# Exploring replacements in an antibody against Sphingobacterium ferredoxin

The target, ferredoxin from Sphingobacterium: MILNANKLVAMKVRQVLIFKSSVKTKDKKNFLMQLVKTHLPQVQDATVDLDDEDAIFRFETEECCVDYLTNFLRSYGIQVDFLDRFVVA

The starting antibody Fv, numbered sequentially along each chain: VH: QVQLQQPGAELVKPGTSMKLSCKASGYTSTTYYSHWVKQRPGQGLEWIGMIYSGNGDAKYNENFKSKATLTVDKSSSTAYMQFSSLTSEDSAVYYCVREDFRRSGGPNYTRYWGQGTTLTVSS VL: DIVLTQSPASLAVSLGQRATISCRASESLEIEGEEYLHWYQQKPGQPPKLLIFRASNRASGIPVRFSGSGSRTDFTLTINPVEADDVATYYCHQYYSMNPTFGSGTKLEIK

Folding the sequences together gives this model.
């Protein structure tokens, strides 16, 4: 049983990404959600937990360079720190 | 010190449904993954599923999708697994596991395991 | 699903000798230089206890005689020297994906 390189290249790899965030308010949460959905195709299940002291930001996407996203959000005044990722499929 | 509290044993009749609980104490984070693992006597470990406390999103092992439903109560730091309809094949030890992804990349990596609930399904 | 193939299924080792347990994954477990393969020890009547995380890192409180190595698809747990307290079943576990899986286990005995 083999998942070969051709199969991996032909399939889009989805990942869950988890960040600590600087988001403290509902308005900034909504802004972050809009930014992510607008700039990353195929975003699903995006959440920011405002009850958590780290304002955990989690979403599912197909392709995402963590460093690029981090810098992109910083340019909009949103600080995020990468915590973890998992392959969905 | 983090502890996951599970009932030690449950005896139930086939065809019933029930809910297993797993309450964390000494754990202050409100956003985490909670996992459930099955182990039949003398057998290996089977992952059942996981649930994200931040939004209630659950993922299941395909073999357990029709059997188990995972929920979490953030305010009480308690995870639940509900069985749909019990059979003798469900007799096993069920472990809950708490994952704090803040420790995933660091030297303090750990996963907290409950002591397990021994479920016996017997007529 | 990512299949983890452990070998051997059981292993008898003399006290003071080396035990070597293999785990092969059906696909690479590597993300950006990290290997998402873990090792657990389980004694009868107890939950699994984490030994090694991300292929080669000892969990807190684990003696240095436990070590892990490997990358991508091929991983090894080494116990050297084996002591009487090491009688247990050992599982590899991947949490590379959101469908975590376990190996079938390796029972270690003292001969």
């Amino acid at each position: 049983m083999i998942l070969n390189a051709n199969k991996l290249v032909a399939m889009k790899v989805r990942q869950v990404l988890i960040f600590k965030s600087s988001v403290k308010t509902k308005d900034k949460k909504n802004f972050l959600m809009q930014l992510v959905k607008t700039h990353l195709p195929q975003v699903q299940d995006a959440t920011v937990d405002l009850d958590d002291e780290d304002a955990i930001f989690r979403f599912e996407t197909e392709e995402c360079c963590v460093d690029y996203l981090t810098n992109f959000l910083r340019s909009y005044g949103i600080q995020v720190d990468f915590l973890d990722r998992f392959v969905v499929a | 010190q983090v502890q996951l509290q599970q009932p030690g044993a449950e005896l139930v009749k086939p065809g019933t449904s029930m809910k297993l609980s797993c309450k964390a104490s000494g754990y202050t984070s409100t956003t985490y993954y909670s996992h459930w693992v099955k182990q039949r006597p003398g057998q290996g470990l089977e992952w059942i599923g996981m649930i994200y406390s931040g939004n209630g999103d659950a993922k299941y092992n395909e073999n357990f999708k029709s059997k188990a439903t995972l929920t979490v109560d953030k305010s009480s730091s308690t995870a639940y697994m509900q069985f749909s309809s019990l059979t003798s094949e469900d007799s096993a030890v069920y472990y809950c596991v708490r994952e704090d992804f803040r420790r995933s990349g660091g030297p303090n990596y750990t996963r907290y395991w409950g002591q397990g609930t021994t479920l016996t399904v017997s007529s | 699903d990512i299949v983890l193939t452990q070998s051997p299924a059981s292993l008898a080792v003399s006290l003071g000798q080396r035990a070597t347990i293999s785990c092969r994954a059906s696909e690479s477990l590597e993300i950006e230089g990290e290997e998402y393969l873990h090792w657990y020890q389980q004694k009868p009547g107890q939950p699994p206890k984490l030994l090694i995380f991300r292929a080669s890192n000892r969990a807190s409180g684990i003696p240095v005689r436990f070590s892990g190595s490997g990358s991508r698809t091929d991983f090894t747990l080494t116990i050297n020297p084996v002591e009487a307290d090491d009688v247990a079943t050992y599982y590899c576990h991947q949490y590379y994906s959101m469908n975590p899986t376990f190996g079938s286990g390796t029972k270690l005995e003292i001969k």

All structures and binding effects here are computed predictions, not measurements, and may be mistaken.

## Heavy-chain Thr31 to Gly and Phe101 to Tyr, light-chain Tyr95 to Ile

This candidate came out behind the starting design in the prediction, with no reliable pose. Thr31, in CDR-H1, had hydrogen-bonded to target Asp49 and Asp52, and glycine lacks its hydroxyl. Phe101, in CDR-H3, had rested against target Ile18, Ile56 and Leu83, and Tyr95, in CDR-L3, against target Phe86. Any of these replacements could have contributed.

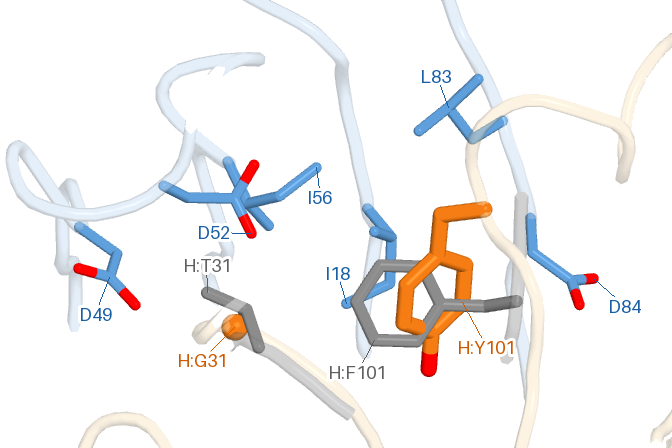
Heavy-chain Thr31 to Gly and Phe101 to Tyr near target Ile18, Asp49, Asp52 and Ile56, with old side chains gray, new ones orange and target residues blue. In every panel, a dashed line is a polar contact in that particular model; a bond that most other predictions lack is treated as absent in the text.

## Heavy-chain Phe101 to Leu, light-chain Met98 to Trp

Predicted affinity decreased sharply, and the pose was again uncertain. Met98, in CDR-L3, had nestled against target Val16 and Phe86 while its backbone bonded to target Val87. Tryptophan may have crowded that site, or leucine may have covered less hydrophobic surface than Phe101.

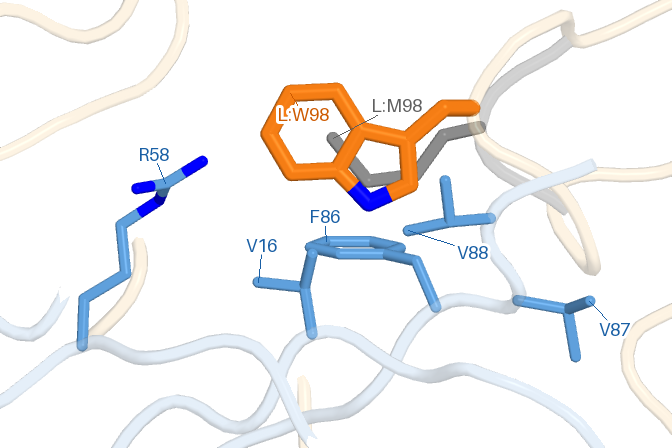
Light-chain Met98 to Trp near target Val16, Phe86 and Val87.

## Heavy-chain Gly54 to Val, light-chain Tyr96 to Leu

The predicted effect was positive, and this candidate became the current lead. Val54, in CDR-H2, pressed against target Asp49, which glycine had only grazed. Leu96, in CDR-L3, preserved both the packing and the backbone hydrogen bonding with target Val87. Heavy-chain Thr30 and Lys74 also gained polar contacts, so a snugger fit around the target's aspartates may have helped.

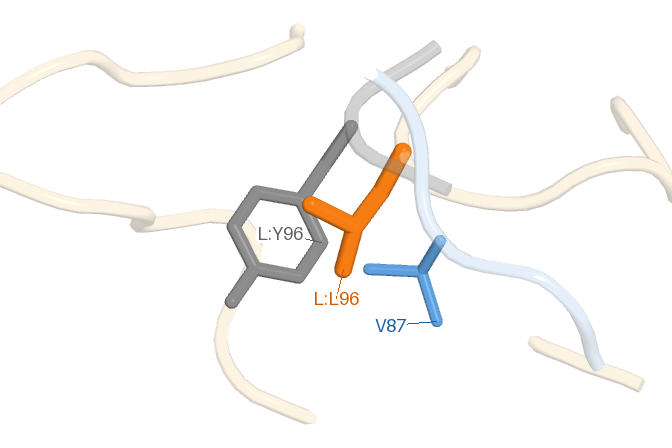
Light-chain Tyr96 to Leu beside target Val87.

## Heavy-chain Arg102 to Lys, light-chain Tyr95 to Pro

Predicted affinity increased greatly, and both replacements entered the current lead. In CDR-H3, Arg102 had formed salt bridges with target Asp52 and Asp54; lysine paired instead with Glu53 in the same acidic loop. Pro95, like the tyrosine in the previous lead, only brushed target Phe86. Elsewhere, heavy-chain Met50 reached target Phe86 and light-chain Tyr36 hydrogen-bonded to target Arg85. Proline restricts the backbone and may have reshaped CDR-L3, but neither replacement was tested alone.

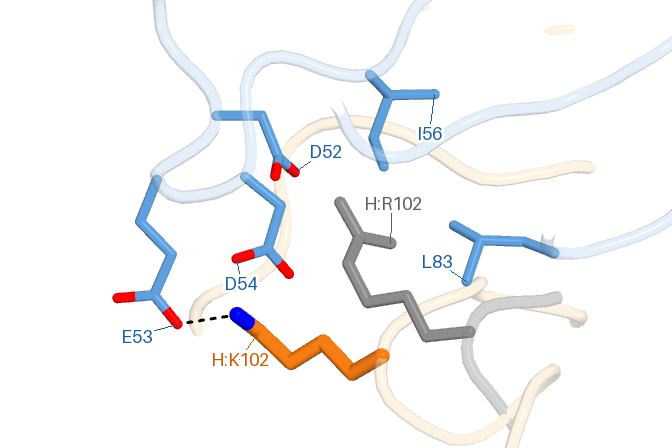
Heavy-chain Arg102 to Lys beside target Asp52, Glu53 and Asp54.

## Heavy-chain Tyr33 to Leu and Val54 to Ile, light-chain Tyr36 to Arg

This candidate fell far behind in the prediction. Leu33, in CDR-H1, still touched target Phe86 but lost tyrosine's hydrogen bond to target Arg58. Arg36, in CDR-L1, bonded to the backbone of target Arg85 without the former packing. Ile54 reached more target surface, but this apparently could not offset losing tyrosines that suited the target's arginines.

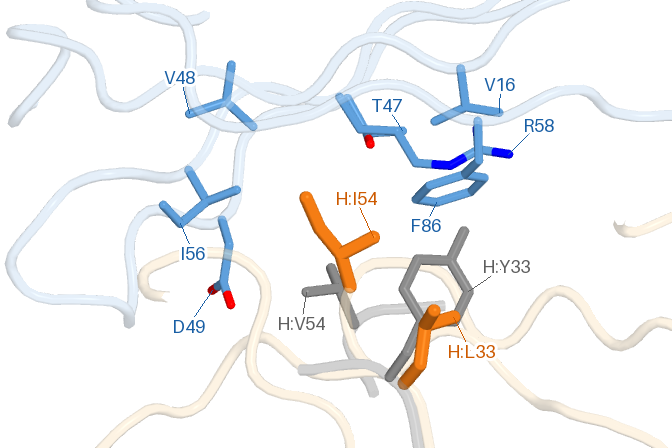
Heavy-chain Tyr33 to Leu and Val54 to Ile near target Thr47, Asp49, Arg58 and Phe86.

## Heavy-chain Thr31 to Trp and Tyr52 to Trp

The predicted effect was strongly negative, and no dependable pose emerged. Thr31 had fitted against target Asp49, Asp52 and Ile56, while Tyr52, in CDR-H2, lay against target Arg58. Tryptophan may have been too bulky at either site.

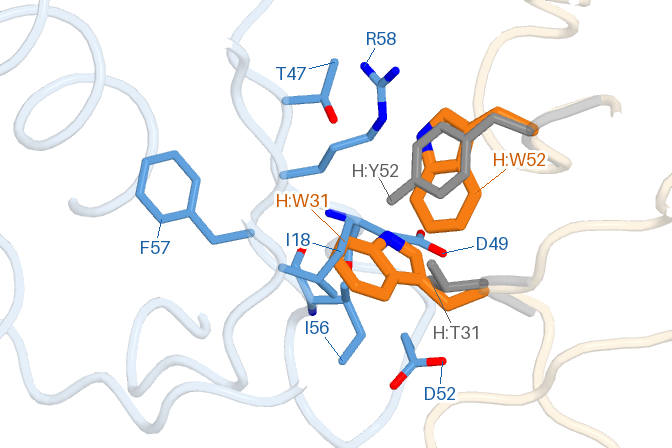
Heavy-chain Thr31 to Trp and Tyr52 to Trp, overlaid on the lead's pose near target Asp49, Asp52 and Arg58.

## Heavy-chain Glu99 to Tyr, light-chain Pro95 to Ala

Predicted affinity decreased. Tyr99, in CDR-H3, traded an unfavorable charge pairing with target Asp84 for a hydrogen bond and also met target Phe86. Ala95 remained peripheral. However, heavy-chain Lys74 lost its salt bridge to target Asp51, and heavy-chain Phe101 and Ser104 lost some packing. Attractive local chemistry may have come at a cost elsewhere.

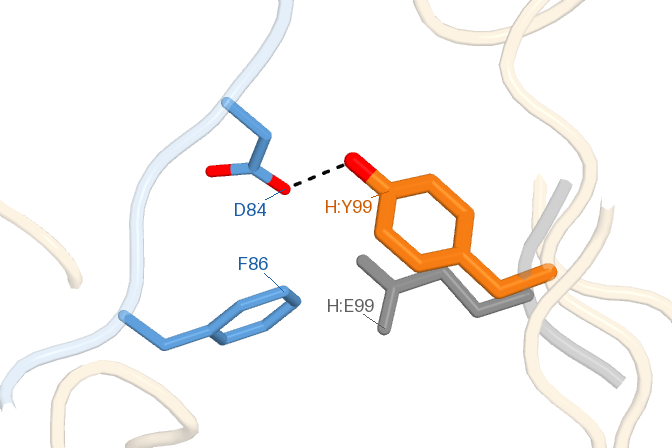
Heavy-chain Glu99 to Tyr beside target Asp84 and Phe86.

## Heavy-chain Thr31 to Met and Tyr33 to Asp, light-chain Leu96 to Asn

The candidate came out far behind in the prediction and could not be placed reliably. Methionine removed the hydroxyl facing target Asp49, aspartate removed the ring against target Phe86, and asparagine put a polar group beside target Val87. Each was a plausible liability.

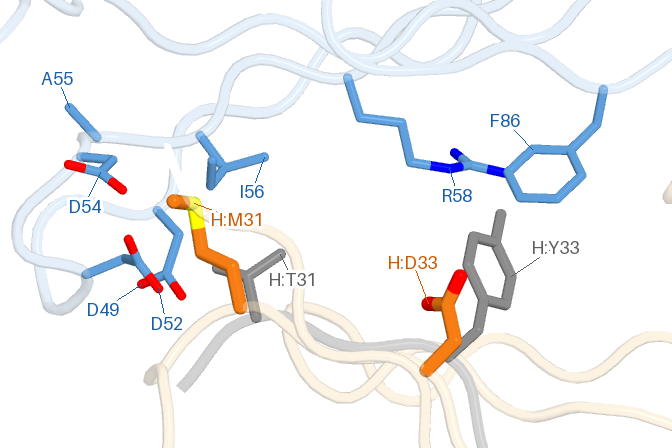
Heavy-chain Thr31 to Met and Tyr33 to Asp, overlaid on the lead's pose near target Asp49, Asp52, Arg58 and Phe86.

## Heavy-chain Tyr52 to Ser and Tyr109 to Thr

Predicted affinity dropped steeply, leaving the pose unresolved. Tyr109, in CDR-H3, had scarcely reached target Asp84, whereas Tyr52 had supported target Arg58. Serine was probably too short for that role, although Tyr109 may also have shaped its own loop.

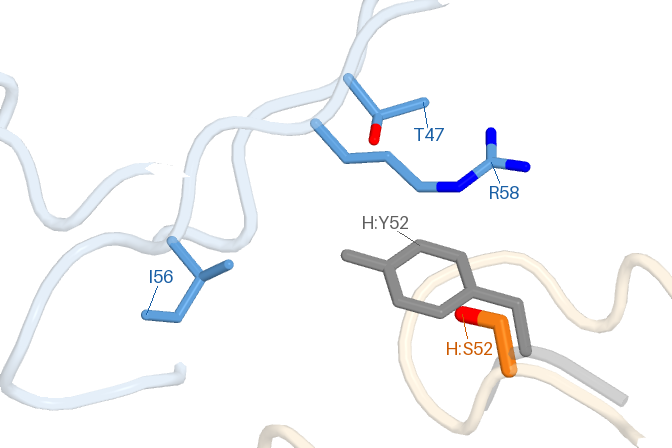
Heavy-chain Tyr52 to Ser, overlaid on the lead's pose near target Thr47, Ile56 and Arg58.

## Heavy-chain Thr31 to Val, light-chain Ile31 to Glu and Pro95 to Met

Here the predicted effect was heavily negative, with no trustworthy pose. Valine matches threonine's shape but lacks its hydroxyl, hinting that shape alone was insufficient beside target Asp49. Yet the candidate also gave up Pro95 and CDR-L1 Ile31, which had leaned on target Arg85, so the cause remained open.

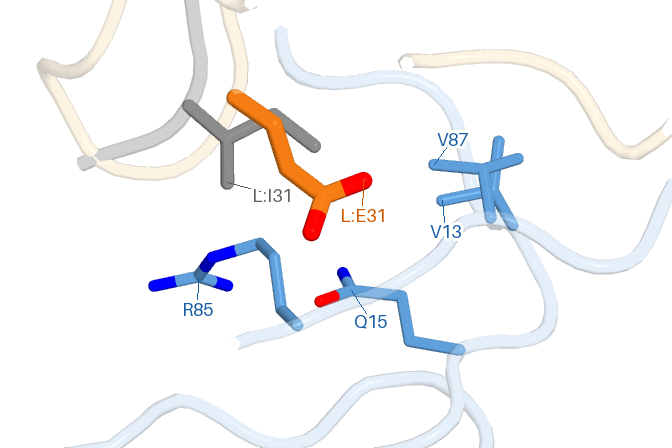
Light-chain Ile31 to Glu, overlaid on the lead's pose near target Arg85 and Val87.

## Heavy-chain Asn108 to Ser, light-chain Ser97 to Lys and Met98 to Ile

This candidate came out ahead in the prediction and became the current lead. In CDR-L3, Lys97 lay against target Val87, which serine had hardly reached, perhaps through its longer carbon chain. Ile98 gave up target Val16 and Phe86 but kept the contact with Val88 and the backbone bonding to Val87. Position 108, in CDR-H3, had no stable target contact either way. A better fit along this target strand could explain the gain.

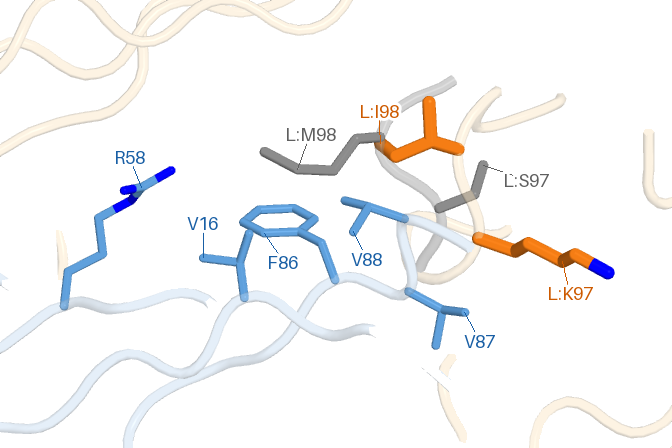
Light-chain Ser97 to Lys and Met98 to Ile near target Phe86, Val87 and Val88.

## Heavy-chain Phe101 to Tyr, light-chain Ala59 to Glu and Pro95 to Ser

Predicted affinity was essentially unchanged, so the current lead stayed. Tyr101 retained target Ile18 and Leu83 and exchanged Asp84 for Ile56. Glu59, in CDR-L2, made no lasting target contact, and Ser95 only skimmed the surface. Proline was evidently not essential at position 95.

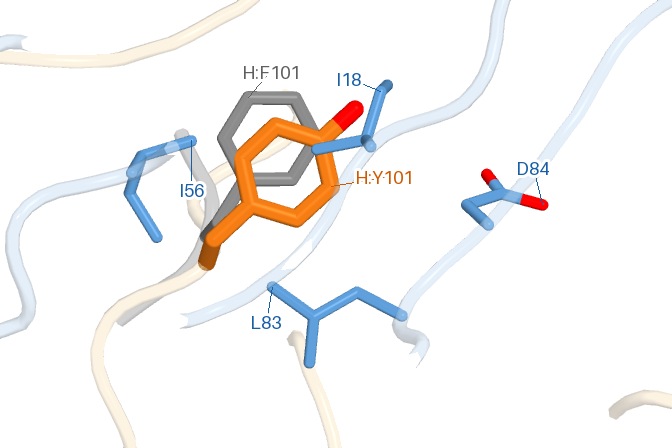
Heavy-chain Phe101 to Tyr among target Ile18, Ile56, Leu83 and Asp84.

## Heavy-chain Phe101 to Tyr, light-chain Glu34 to Ile

The predicted effect was about neutral, and neither replacement was kept. Tyr101 again covered target Ile18 and Leu83, suggesting that either ring suited this patch. Ile34, in CDR-L1, newly reached target Phe82, while heavy-chain Thr30 and Thr31 lost hydrogen bonding to target Asp52.

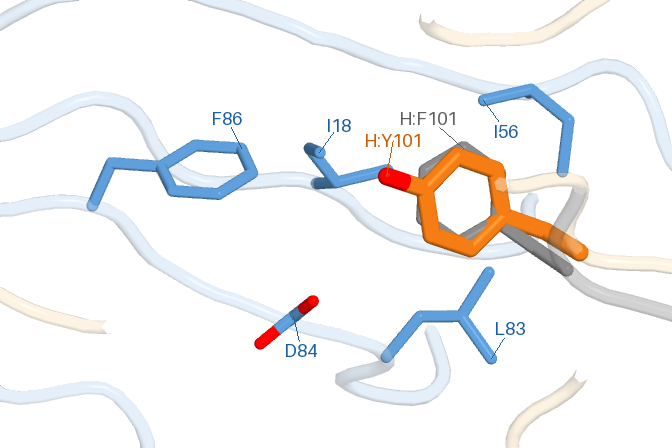
Heavy-chain Phe101 to Tyr near target Ile18, Leu83 and Phe86.

## Heavy-chain Ser108 to Gly, light-chain Pro95 to Arg and Leu96 to Asp

A large decrease in predicted affinity followed. Arg95 formed a salt bridge with target Asp84, but Asp96 brought a like charge near that same residue. Asp96 also lost leucine's packing against target Arg85 and Val87, despite keeping the backbone bonding. Gly108 just grazed target Leu83. Repulsion and lost packing may have outweighed the new bridge.

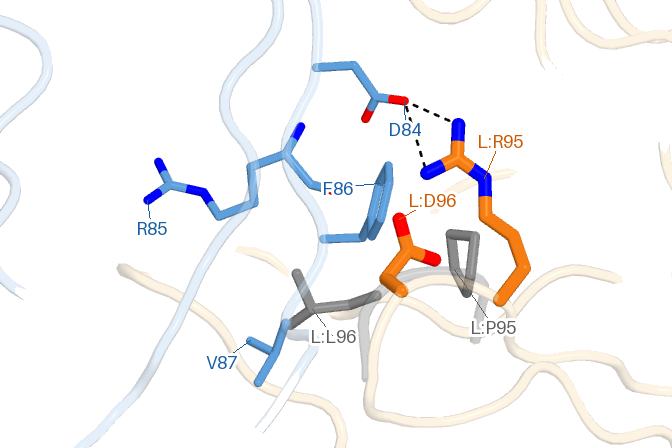
Light-chain Pro95 to Arg and Leu96 to Asp beside target Asp84, Arg85 and Val87.

## Heavy-chain Asp100 to Tyr and Arg111 to Gln

This candidate drew roughly level in the prediction and was not adopted. Neither CDR-H3 position held a steady target contact before or after, which probably explained the tolerance.

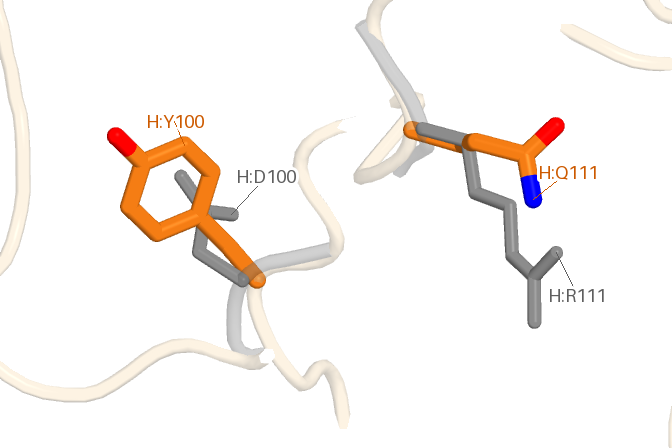
Heavy-chain Asp100 to Tyr and Arg111 to Gln, with no target residue close enough to draw.

## Heavy-chain Glu99 to Gly and Phe101 to Trp

Predicted affinity decreased markedly. Gly99 removed the like charge near target Asp84, and Trp101 still covered target Ile18 and Leu83. However, heavy-chain Thr31 lost a hydrogen bond to target Asp52, and light-chain Arg54 lost its bond to the backbone of target Leu83. A more flexible loop carrying a larger ring may have fitted less well, though the contacts did not settle this.

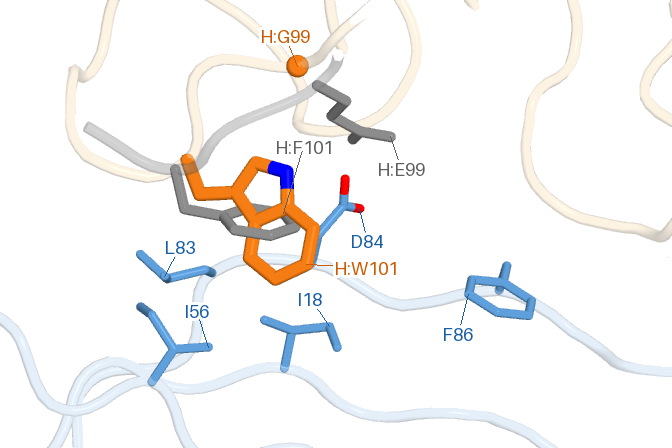
Heavy-chain Glu99 to Gly and Phe101 to Trp near target Ile18, Leu83 and Asp84.

## The resulting design and the target's preferences

The best design carried heavy-chain Val54, Lys102 and Ser108 with light-chain Pro95, Leu96, Lys97 and Ile98. It came out far ahead of the start in the prediction, with a confidently modelled interface.

Its sequence: VH: QVQLQQPGAELVKPGTSMKLSCKASGYTSTTYYSHWVKQRPGQGLEWIGMIYSVNGDAKYNENFKSKATLTVDKSSSTAYMQFSSLTSEDSAVYYCVREDFKRSGGPSYTRYWGQGTTLTVSS VL: DIVLTQSPASLAVSLGQRATISCRASESLEIEGEEYLHWYQQKPGQPPKLLIFRASNRASGIPVRFSGSGSRTDFTLTINPVEADDVATYYCHQPLKINPTFGSGTKLEIK

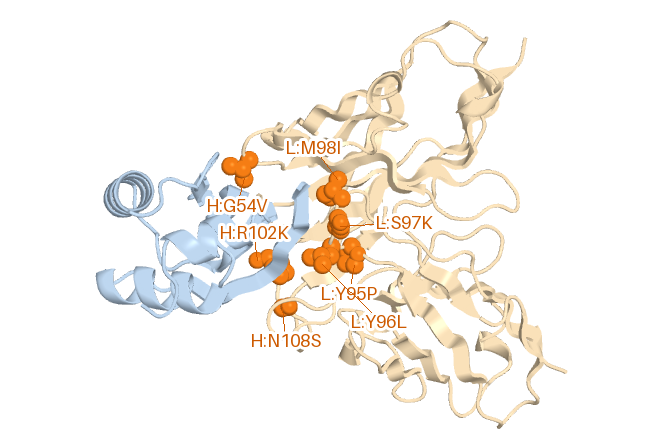
The final complex, with the target pale blue, the antibody pale orange and side chains that differ from the start as orange spheres.

Because replacements came in groups, preferences at single positions remain inferences. Around target Asp49, Asp52 and Glu53, the predictions favored hydrogen-bond donors and positive charge, supplied by heavy-chain Thr30, Thr31, Lys74 and Lys102, with Val54 packed alongside. They favored heavy-chain Tyr33 and Tyr52 at target Arg58, and phenylalanine or tyrosine at heavy-chain 101 over target Ile18 and Leu83.

Along target Arg85 to Val88, they favored light-chain Ile31, Glu32 and Tyr36 around the arginine, plus backbone hydrogen bonding and aliphatic packing from light-chain Leu96, Lys97 and Ile98.

The predictions argued against replacing heavy-chain Thr31, Tyr33 or Tyr52, putting asparagine or aspartate at light-chain 96, and forcing tryptophan into the interface. Even removing heavy-chain Glu99, despite its charge clash with target Asp84, brought no predicted gain in the combinations tried.